# Nanobody mutants against phenylalanyl-tRNA synthetase subunit alpha

The target is phenylalanyl-tRNA synthetase subunit alpha from the Bacteroidota/Chlorobiota group, possibly a single domain of it.

Target sequence: MKKDIEFPQIENVFVTIAKNEEKDMWQVYLLNRHQEQLDTVMVTSKGYGKKGGKEQKTSVLRHMIPQIEPGEYALIEPIDQQVFHLNNEYWVSFFIKGQLYDKKYIFVPETIIQDNLSFIKELGMQGVLHQ

Starting nanobody sequence, the first current lead: QVQLQESGGGLVQAGGSLRLSCAASGNISGILSMGWYRQAPGKEREFVASILIGGKIYYADSVKGRFTISRDNAKNTVYLQMNSLKPEDTAVYYCAVIVLLGEEFFEVDRYWGQGTQVTVSS

Folding the sequences together gives this model.
Amino acid sequence: MKKDIEFPQIENVFVTIAKNEEKDMWQVYLLNRHQEQLDTVMVTSKGYGKKGGKEQKTSVLRHMIPQIEPGEYALIEPIDQQVFHLNNEYWVSFFIKGQLYDKKYIFVPETIIQDNLSFIKELGMQGVLHQ
Amino acid sequence: QVQLQESGGGLVQAGGSLRLSCAASGNISGILSMGWYRQAPGKEREFVASILIGGKIYYADSVKGRFTISRDNAKNTVYLQMNSLKPEDTAVYYCAVIVLLGEEFFEVDRYWGQGTQVTVSS
Repeated sequence: MKKDIEFPQIENVFVTIAKNEEKDMWQVYLLNRHQEQLDTVMVTSKGYGKKGGKEQKTSVLRHMIPQIEPGEYALIEPIDQQVFHLNNEYWVSFFIKGQLYDKKYIFVPETIIQDNLSFIKELGMQGVLHQ
Repeated sequence: QVQLQESGGGLVQAGGSLRLSCAASGNISGILSMGWYRQAPGKEREFVASILIGGKIYYADSVKGRFTISRDNAKNTVYLQMNSLKPEDTAVYYCAVIVLLGEEFFEVDRYWGQGTQVTVSS
């Protein structure tokens, strides 16, 4: 039985970490800038890295979103600035037109900094869009 | 662990019909989709059809109207009824099953069958 035949690449599905100025908090969003809806979206998040030379890792969190329409977005979770020095990994799976896609988004340390913020129009917030 | 057993391939004349089946067994409590792909010699594997856990059905444009996917939930078996077969449908057909493993930690795996040859003679 074979496992892991190459998945097609998908573009225009993004994870962003954005500052909600009204709530004074950072939040993680999935953006569907693709032209098709995403079905059965599953997100796994975890953080890992070092602080003060010591290994750190966060809890692993899970989210399921039934669907995200083209041009829409979904809130994944709040995120605390205290973990921005870690790698913050988001592993996302979803179906488009009945085919499974997955993609891993990793925000490395130095990613969530002032110089990397841009306006995320769907959210009306400043944030870092994963590239 | 998921085991897939495919059947139904073979040689058929153009215009004929075949029915493929794929039975899934093992740790299958989290099936998210069942479907079919195919690969002709020298070509990339391409999507044929799938049925998702909520019942949504999708077809590749090249088979729409000729192929019908269905599922027997009691047997965890997916079928592909292939009608009006053309020489261009000649390929190895692979069953694909997507499974969510575990309840609290999302682990999504795709399992492939070994493939079954379909040959359509002109």

Nothing described here has been made or tested in a laboratory; the structures are computed models and the effects on binding are predictions.

1. Under I98L, binding to the target is predicted to be worse, and the current lead stays in place. Position 98 is in CDR3, where the binder's Ile98 packs against Phe95 and Leu100 of the target. The model does not place Leu98 with confidence, so its new contacts cannot be read. Leu is as large and as greasy as Ile, which suggests that shape matters here: Ile branches right next to the backbone, and Leu branches one carbon further out.

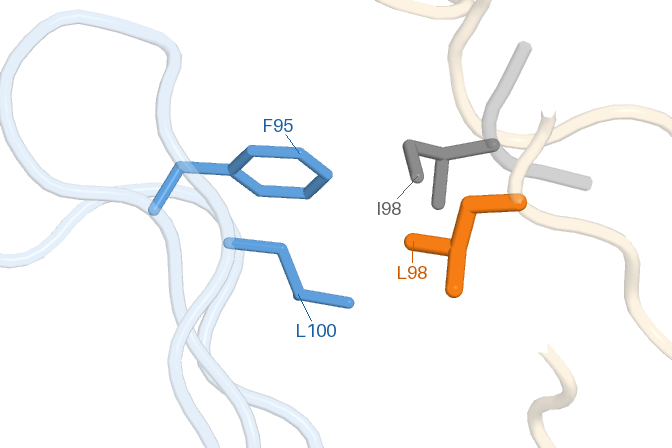
Close-up of I98L, with the old side chain in gray, the new one in orange and target residues Phe95 and Leu100 in blue. Throughout, dashed lines are the polar contacts of just the one model drawn; only those that persist from model to model count as bonds in the text.

2. As long as Y58K is included, the binder is expected to underperform the current lead, which is therefore kept. Tyr58 lies in CDR2. It hydrogen-bonds to the target's Asp39 and packs on Lys97 and Gly98. Lys58 has no confidently modelled position, so the contacts that replace these are unknown. A likely reason for the drop is that Lys gives up the aromatic ring and brings a positive charge towards the target's own Lys97.

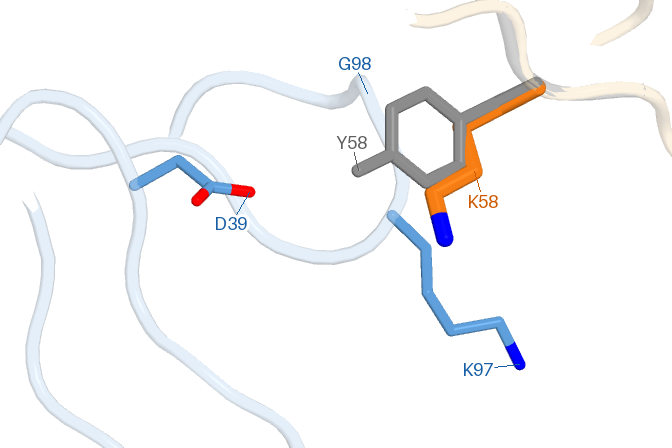
Close-up of Y58K, the variant laid onto the earlier design's pose, with target residues Asp39, Lys97 and Gly98.

3. Binding of this binder to the target, given F105S + E107R, is predicted to rise by a large margin, and this mutant becomes the current lead. Both positions are in CDR3. Phe105 had only grazed the target's Arg62, and Glu107 had no steady contact. Now the backbone of Ser105 hydrogen-bonds to Arg62, while Arg107 packs on Trp91 and forms a salt bridge with the target's Asp102. Nearby, the binder's Phe106 shifts from Met42 towards Thr44 and Val60. Swapping a negative side chain for a positive one beside Asp102 probably helps, though the two mutations were not separated.

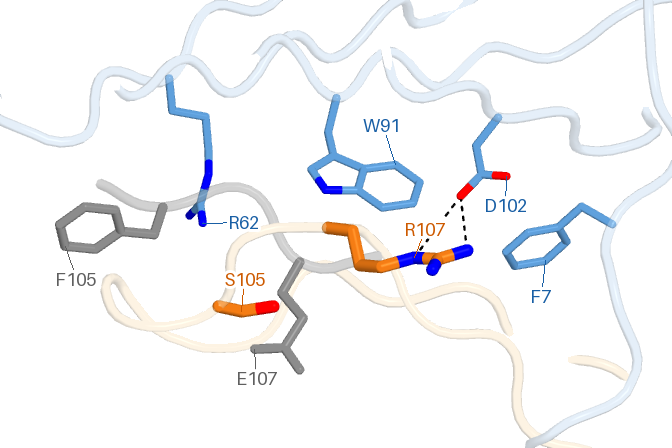
Close-up of F105S + E107R, the old binder laid onto the new pose, with target residues Phe7, Arg62, Trp91 and Asp102.

4. The G54N variant is likely to bind the target less avidly than the current lead, which is retained. Gly54 is in CDR2 and makes no steady contact with the target. Asn54 adds a polar side chain, yet it only brushes Asp39 and Thr40. So the mutation gains little that could pay for its cost. That cost may lie in the loop itself, since Gly allows backbone shapes that Asn does not take up easily.

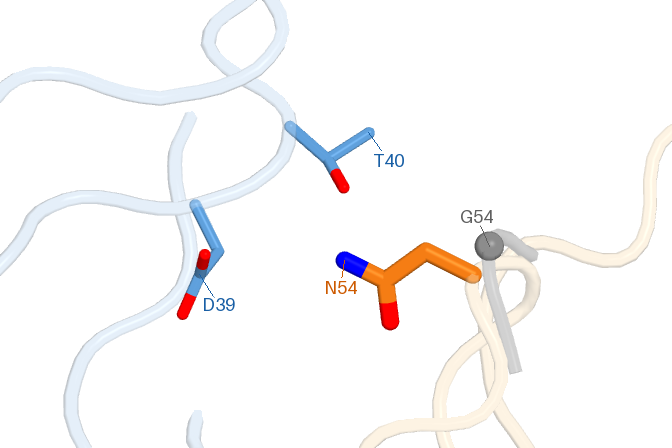
Close-up of G54N, with target residues Asp39 and Thr40.

5. With L100P + S105T, this binder is predicted to grip the target about the same, and the current lead is unchanged. Both residues are in CDR3. Leu100 of the binder had packed on the target's Arg62, whereas Pro100 makes only slight contact with Met42. The backbone hydrogen bond from position 105 to Arg62 also disappears, and Thr105 has no steady contact. These losses would suggest a weaker binder, so the contacts do not explain the level result. Thr is at least close to Ser in being small and polar.

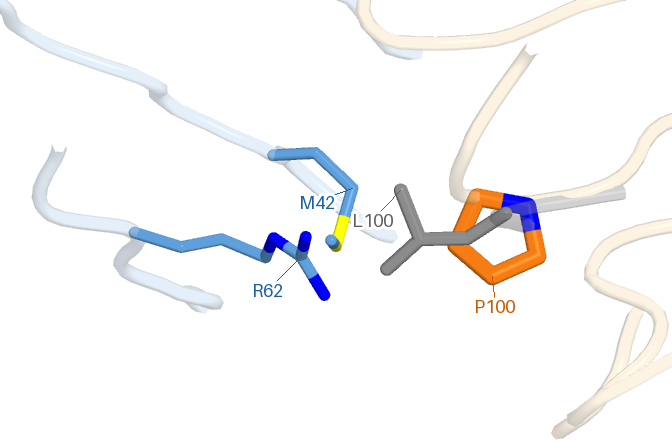
Close-up of L100P, with target residues Met42 and Arg62.

6. Here I98V is examined. Binding to the target is predicted to be enhanced by it, and the mutant becomes the current lead. Val98 packs on the same two target residues as Ile98 did, Phe95 and Leu100. Elsewhere in CDR3, the binder's Val108 now packs on Met42. Val is one carbon smaller than Ile but keeps the branch next to the backbone, which Leu lacks. That shape, with slightly less bulk, plausibly suits this hydrophobic spot.

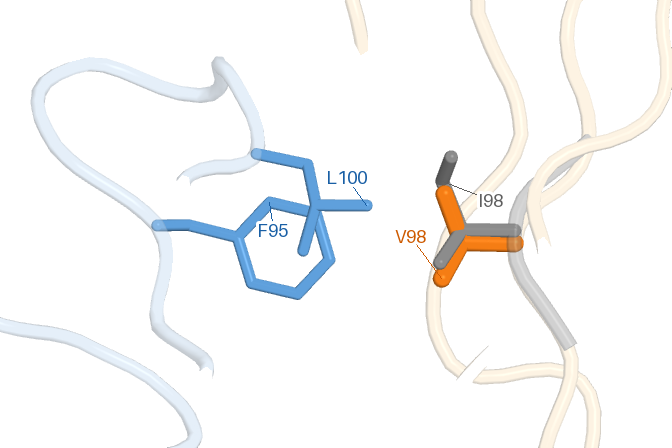
Close-up of I98V, with target residues Phe95 and Leu100.

7. Under F106L + R110Q, binding to the target is predicted to be essentially unaffected, so the current lead stands. Phe106, in CDR3, had packed on Thr44, Ser45, Lys46, Val60, Glu89 and Trp91, and its backbone hydrogen-bonded to Thr44. Leu106 keeps only the backbone bond. At the other end of the loop, Arg110 had packed on the target's Phe7, and Gln110 reaches both Phe7 and Leu100. So much lost packing without a predicted penalty is not explained by the contacts, and the gain at position 110 may offset part of it.

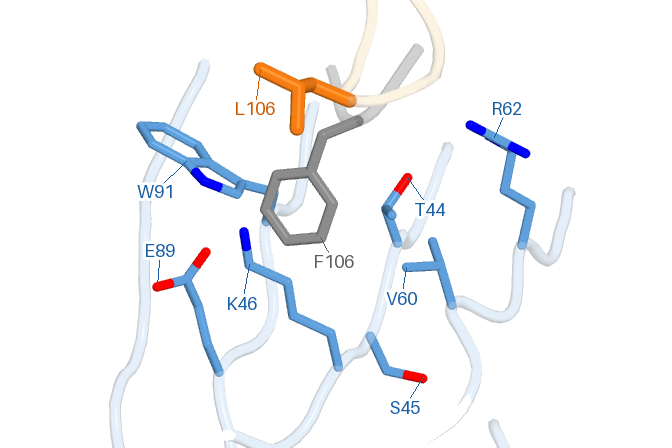
Close-up of F106L, with target residues Thr44, Ser45, Lys46, Val60, Arg62, Glu89 and Trp91.

8. As long as L32Y is included, the binder is expected to track the current lead closely, and it does not replace it. Leu32 is in CDR1 and packs on the target's Phe95. Tyr32 does far more: it hydrogen-bonds to the backbone of Thr40 and Ser93, and packs on Thr40, Met42, Ser93, Phe95 and Leu100. Yet CDR3 loses contacts in return, namely Val98 with Phe95, the binder's Leu100 with Arg62, and the backbone bond from Glu103 to Arg62. The larger side chain probably buys its contacts at its neighbors' expense.

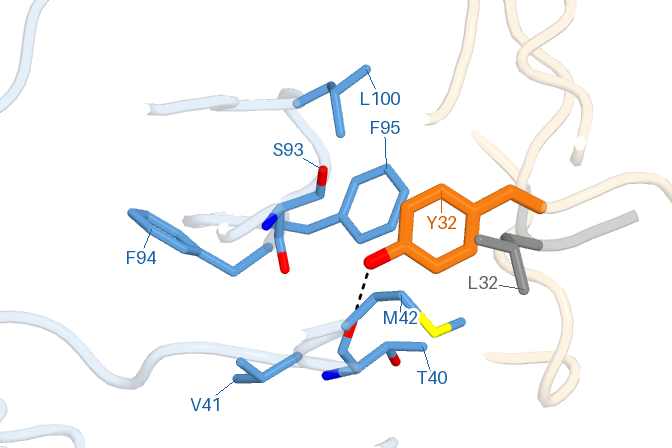
Close-up of L32Y, with target residues Thr40, Val41, Met42, Ser93, Phe94, Phe95 and Leu100.

9. Binding of this binder to the target, given I53S + V98L, is predicted to drop sharply, and the current lead is kept. Ile53, in CDR2, had barely met Thr40, and Ser53 has no steady contact. In CDR3, Leu98 still packs on Phe95 but trades the target's Leu100 for Phe7. CDR2 also loses the packing of Leu52 on Asp39 and the hydrogen bond from Lys56 to Gln67. The pair cannot be untangled, but Leu98 again comes with a weaker prediction, in line with a preference for a side chain branched next to the backbone.

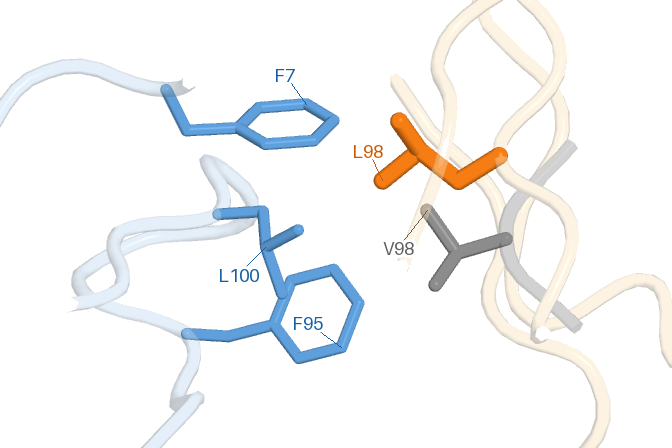
Close-up of V98L, with target residues Phe7, Phe95 and Leu100.

10. The L32R + R110I variant is likely to bind the target far less avidly than the current lead, which remains. In CDR1, Leu32 had packed on Phe95, whereas Arg32 only skims Thr40 and Phe95. In CDR3, Ile110 packs on Phe7 much as Arg110 did. The contacts therefore point to position 32 more than to 110, without proving it. A charged side chain is a poor substitute for a greasy one against an aromatic ring and a methionine, which may be why Arg32 settles so loosely.

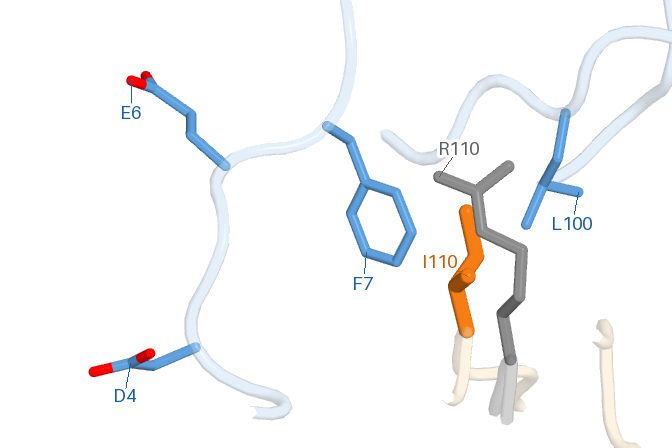
Close-up of R110I, with target residues Asp4, Glu6, Phe7 and Leu100.

11. With L100I, this binder is predicted to grip the target about the same, and the current lead does not change. Leu100 of the binder, in CDR3, packs on the target's Arg62. Ile100 has only light contact with Met42 and Arg62. The two side chains are equal in size and greasiness, so a small effect is reasonable. The packing on Arg62 also seems to contribute little to the prediction.

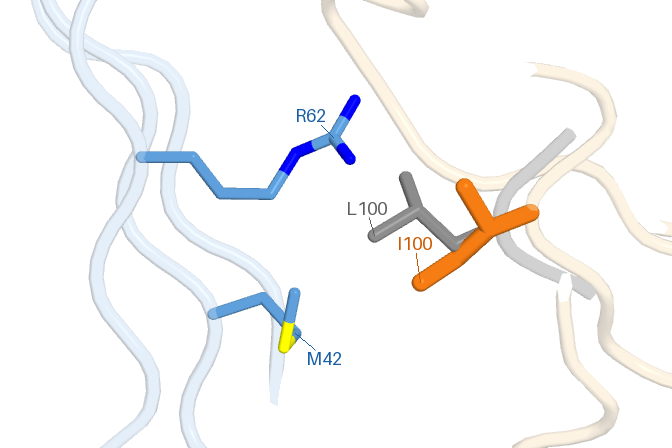
Close-up of L100I, with target residues Met42 and Arg62.

12. Here R107V + Y111R is examined. Binding to the target is predicted to be greatly diminished by it, and the current lead holds. Arg107, in CDR3, had packed on Trp91 and paired with the target's Asp102, but Val107 hardly meets Thr44. Tyr111, at the end of the loop, had lightly touched Met1 and Lys2, and Arg111 has no steady contact. Val carries no charge to pair with Asp102, which probably accounts for part of the fall, though the share due to Y111R is unknown.

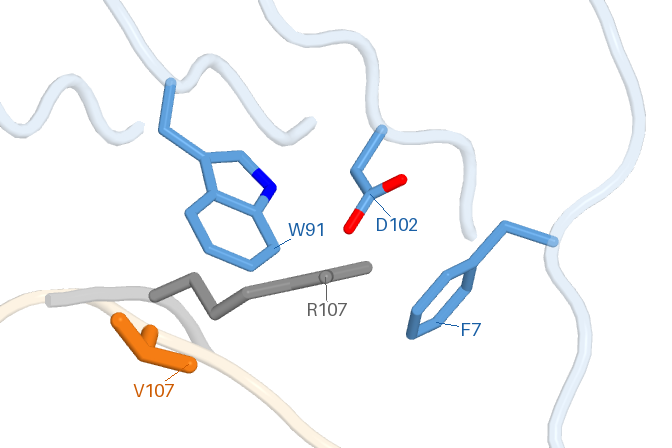
Close-up of R107V, with target residues Phe7, Trp91 and Asp102.

13. Under S33T + F106Y, binding to the target is predicted to be far worse, and the current lead is retained. Ser33, in CDR1, packs on Phe95. Phe106, in CDR3, packs on a broad patch from Thr44 to Trp91 and hydrogen-bonds to Thr44 through its backbone. Neither new side chain is placed with confidence, so the contacts give no explanation. One possibility is that the hydroxyl Tyr adds to the ring is unwelcome at position 106, but Thr33 may be just as responsible.

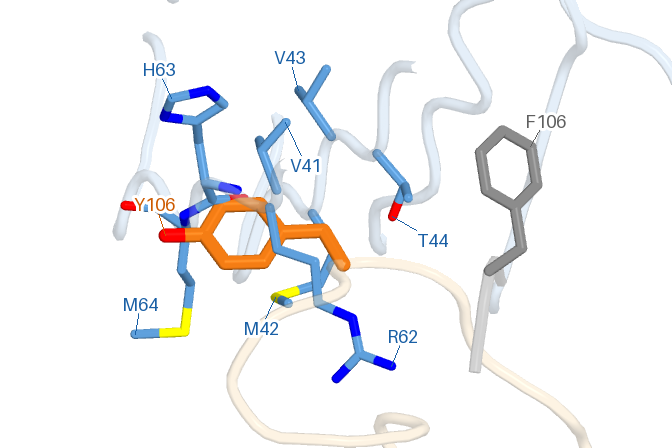
Close-up of F106Y, the variant laid onto the earlier design's pose, with target residues Val41, Met42, Val43, Thr44, Arg62, His63 and Met64.

14. As long as L32I + R110Q is included, the binder is expected to outbind the current lead, and it takes over that role. Ile32, in CDR1, keeps Phe95 and adds packing on Met42. Gln110, in CDR3, only lightly touches Phe7 and Leu100 of the target, where Arg110 had packed on Phe7. Phe106 moves onto Met42 and Arg62, but it did the same in the much weaker mutant 12, so that shift alone cannot explain the rise. The extra hydrophobic contact at position 32 is a plausible contributor, though the pair was not split.

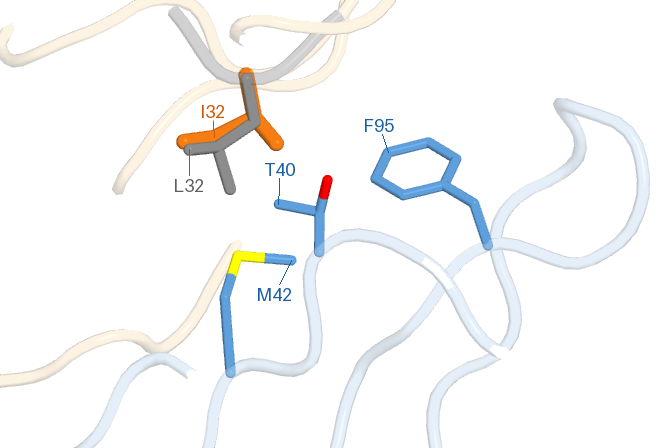
Close-up of L32I, with target residues Thr40, Met42 and Phe95.

15. Binding of this binder to the target, given I28L + S105F, is predicted to drop by a large margin, so the current lead stays. Position 28, in CDR1, has no steady contact before or after. In CDR3, Ser105 had packed on Thr44, while Phe105 merely grazes Thr44 and Arg62, and neighboring Arg107 loses its packing on Thr44. A bulky, greasy ring probably sits poorly beside these polar residues, although I28L cannot be fully excluded as a cause.

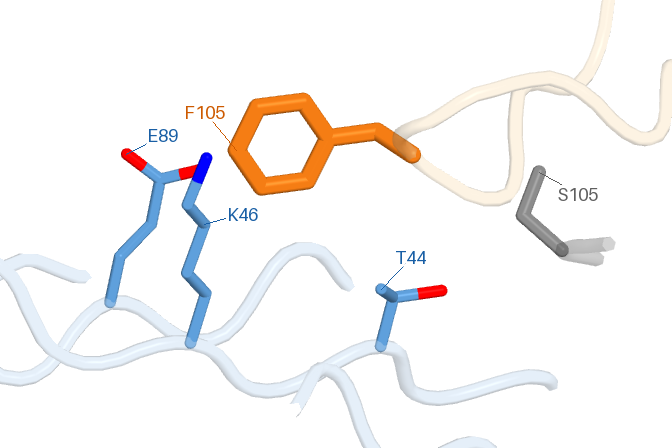
Close-up of S105F, the old binder laid onto the new pose, with target residues Thr44, Lys46 and Glu89.

16. The Y58K + F106Y variant is likely to bind the target less avidly than the current lead, which is kept. Here both side chains are placed. Lys58, in CDR2, forms a salt bridge with Asp39 and still packs on Lys97 and Gly98. Tyr106, in CDR3, repeats every contact of Phe106: Met42, Arg62, His63, Met64 and the backbone bond to Thr44. The contact list alone does not explain the loss. The positive charge of Lys58 next to the target's Lys97 may offset what it gains from Asp39.

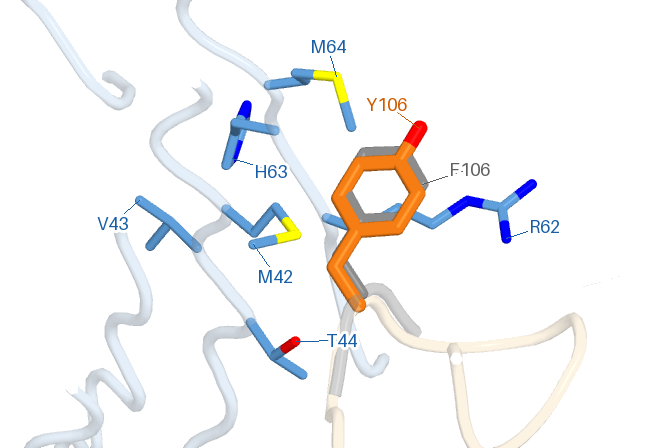
Close-up of F106Y, with target residues Met42, Val43, Thr44, Arg62, His63 and Met64.

17. With S105Y + V108F, this binder is predicted to grip the target much worse, and the current lead is unchanged. Both positions are in CDR3. Tyr105 has a backbone hydrogen bond to Thr44 in place of Ser105's packing there. Phe108 keeps Met42 and Leu100 and adds Ser93 and Phe95. Meanwhile Ile32 loses Met42, Leu52 loses Phe95, and Lys56 loses its salt bridge with Asp39. Two large rings in place of small side chains probably push these neighbors out of position.

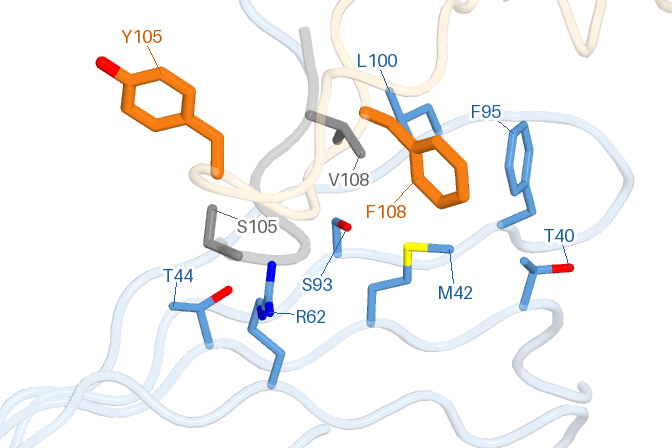
Close-up of V108F + S105Y, with target residues Thr40, Met42, Thr44, Arg62, Ser93, Phe95 and Leu100.

The best design overall is mutant 14, which differs from the start by L32I, I98V, F105S, E107R and R110Q and is predicted to bind far better than it.

Final sequence: QVQLQESGGGLVQAGGSLRLSCAASGNISGIISMGWYRQAPGKEREFVASILIGGKIYYADSVKGRFTISRDNAKNTVYLQMNSLKPEDTAVYYCAVVVLLGEESFRVDQYWGQGTQVTVSS

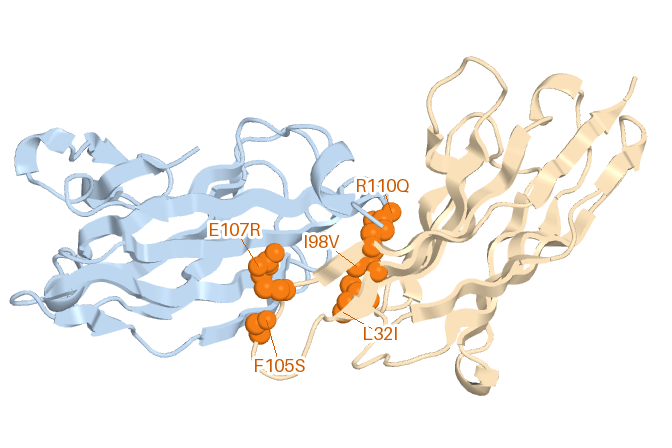
The whole final complex, with the target in pale blue, the binder in pale orange and the side chains that differ from the start as orange spheres.

**What this target wants from a binder**

The predictions favor a hydrophobic core facing the target's Met42, Phe95 and Leu100. Position 98 does best with a compact side chain branched next to the backbone: Val beats Ile, and Leu is weaker both alone and in a pair. Position 32 favors a hydrophobic side chain. Ile is in the best design and Tyr is tolerated, while Arg appears only in a much weaker pair. Val108 belongs to the same core, and its one replacement, Phe, came in a poor pair.

Around Thr44 and Arg62, position 105 favors something small and polar. Ser is best, Thr is tolerated in a pair, and aromatic rings accompany large predicted losses. Phe106 is worth keeping: Leu was level in a pair, while Tyr was in two weaker ones. Arg107 also looks valuable, although the final model shows it on Thr44 and Trp91 without the earlier salt bridge to Asp102.

At the Asp39 and Lys97 edge, the predictions favor Tyr58 over Lys, and Gly54 over Asn. Lys56, which pairs with Asp39, was never varied. Position 100 of the binder is forgiving, and Gln at position 110 is acceptable. The main things to avoid are bulk at position 105, charge at position 32 and extra positive charge beside Lys97. A longer contact list is no guarantee of a better prediction, as Tyr32 and Phe108 both show.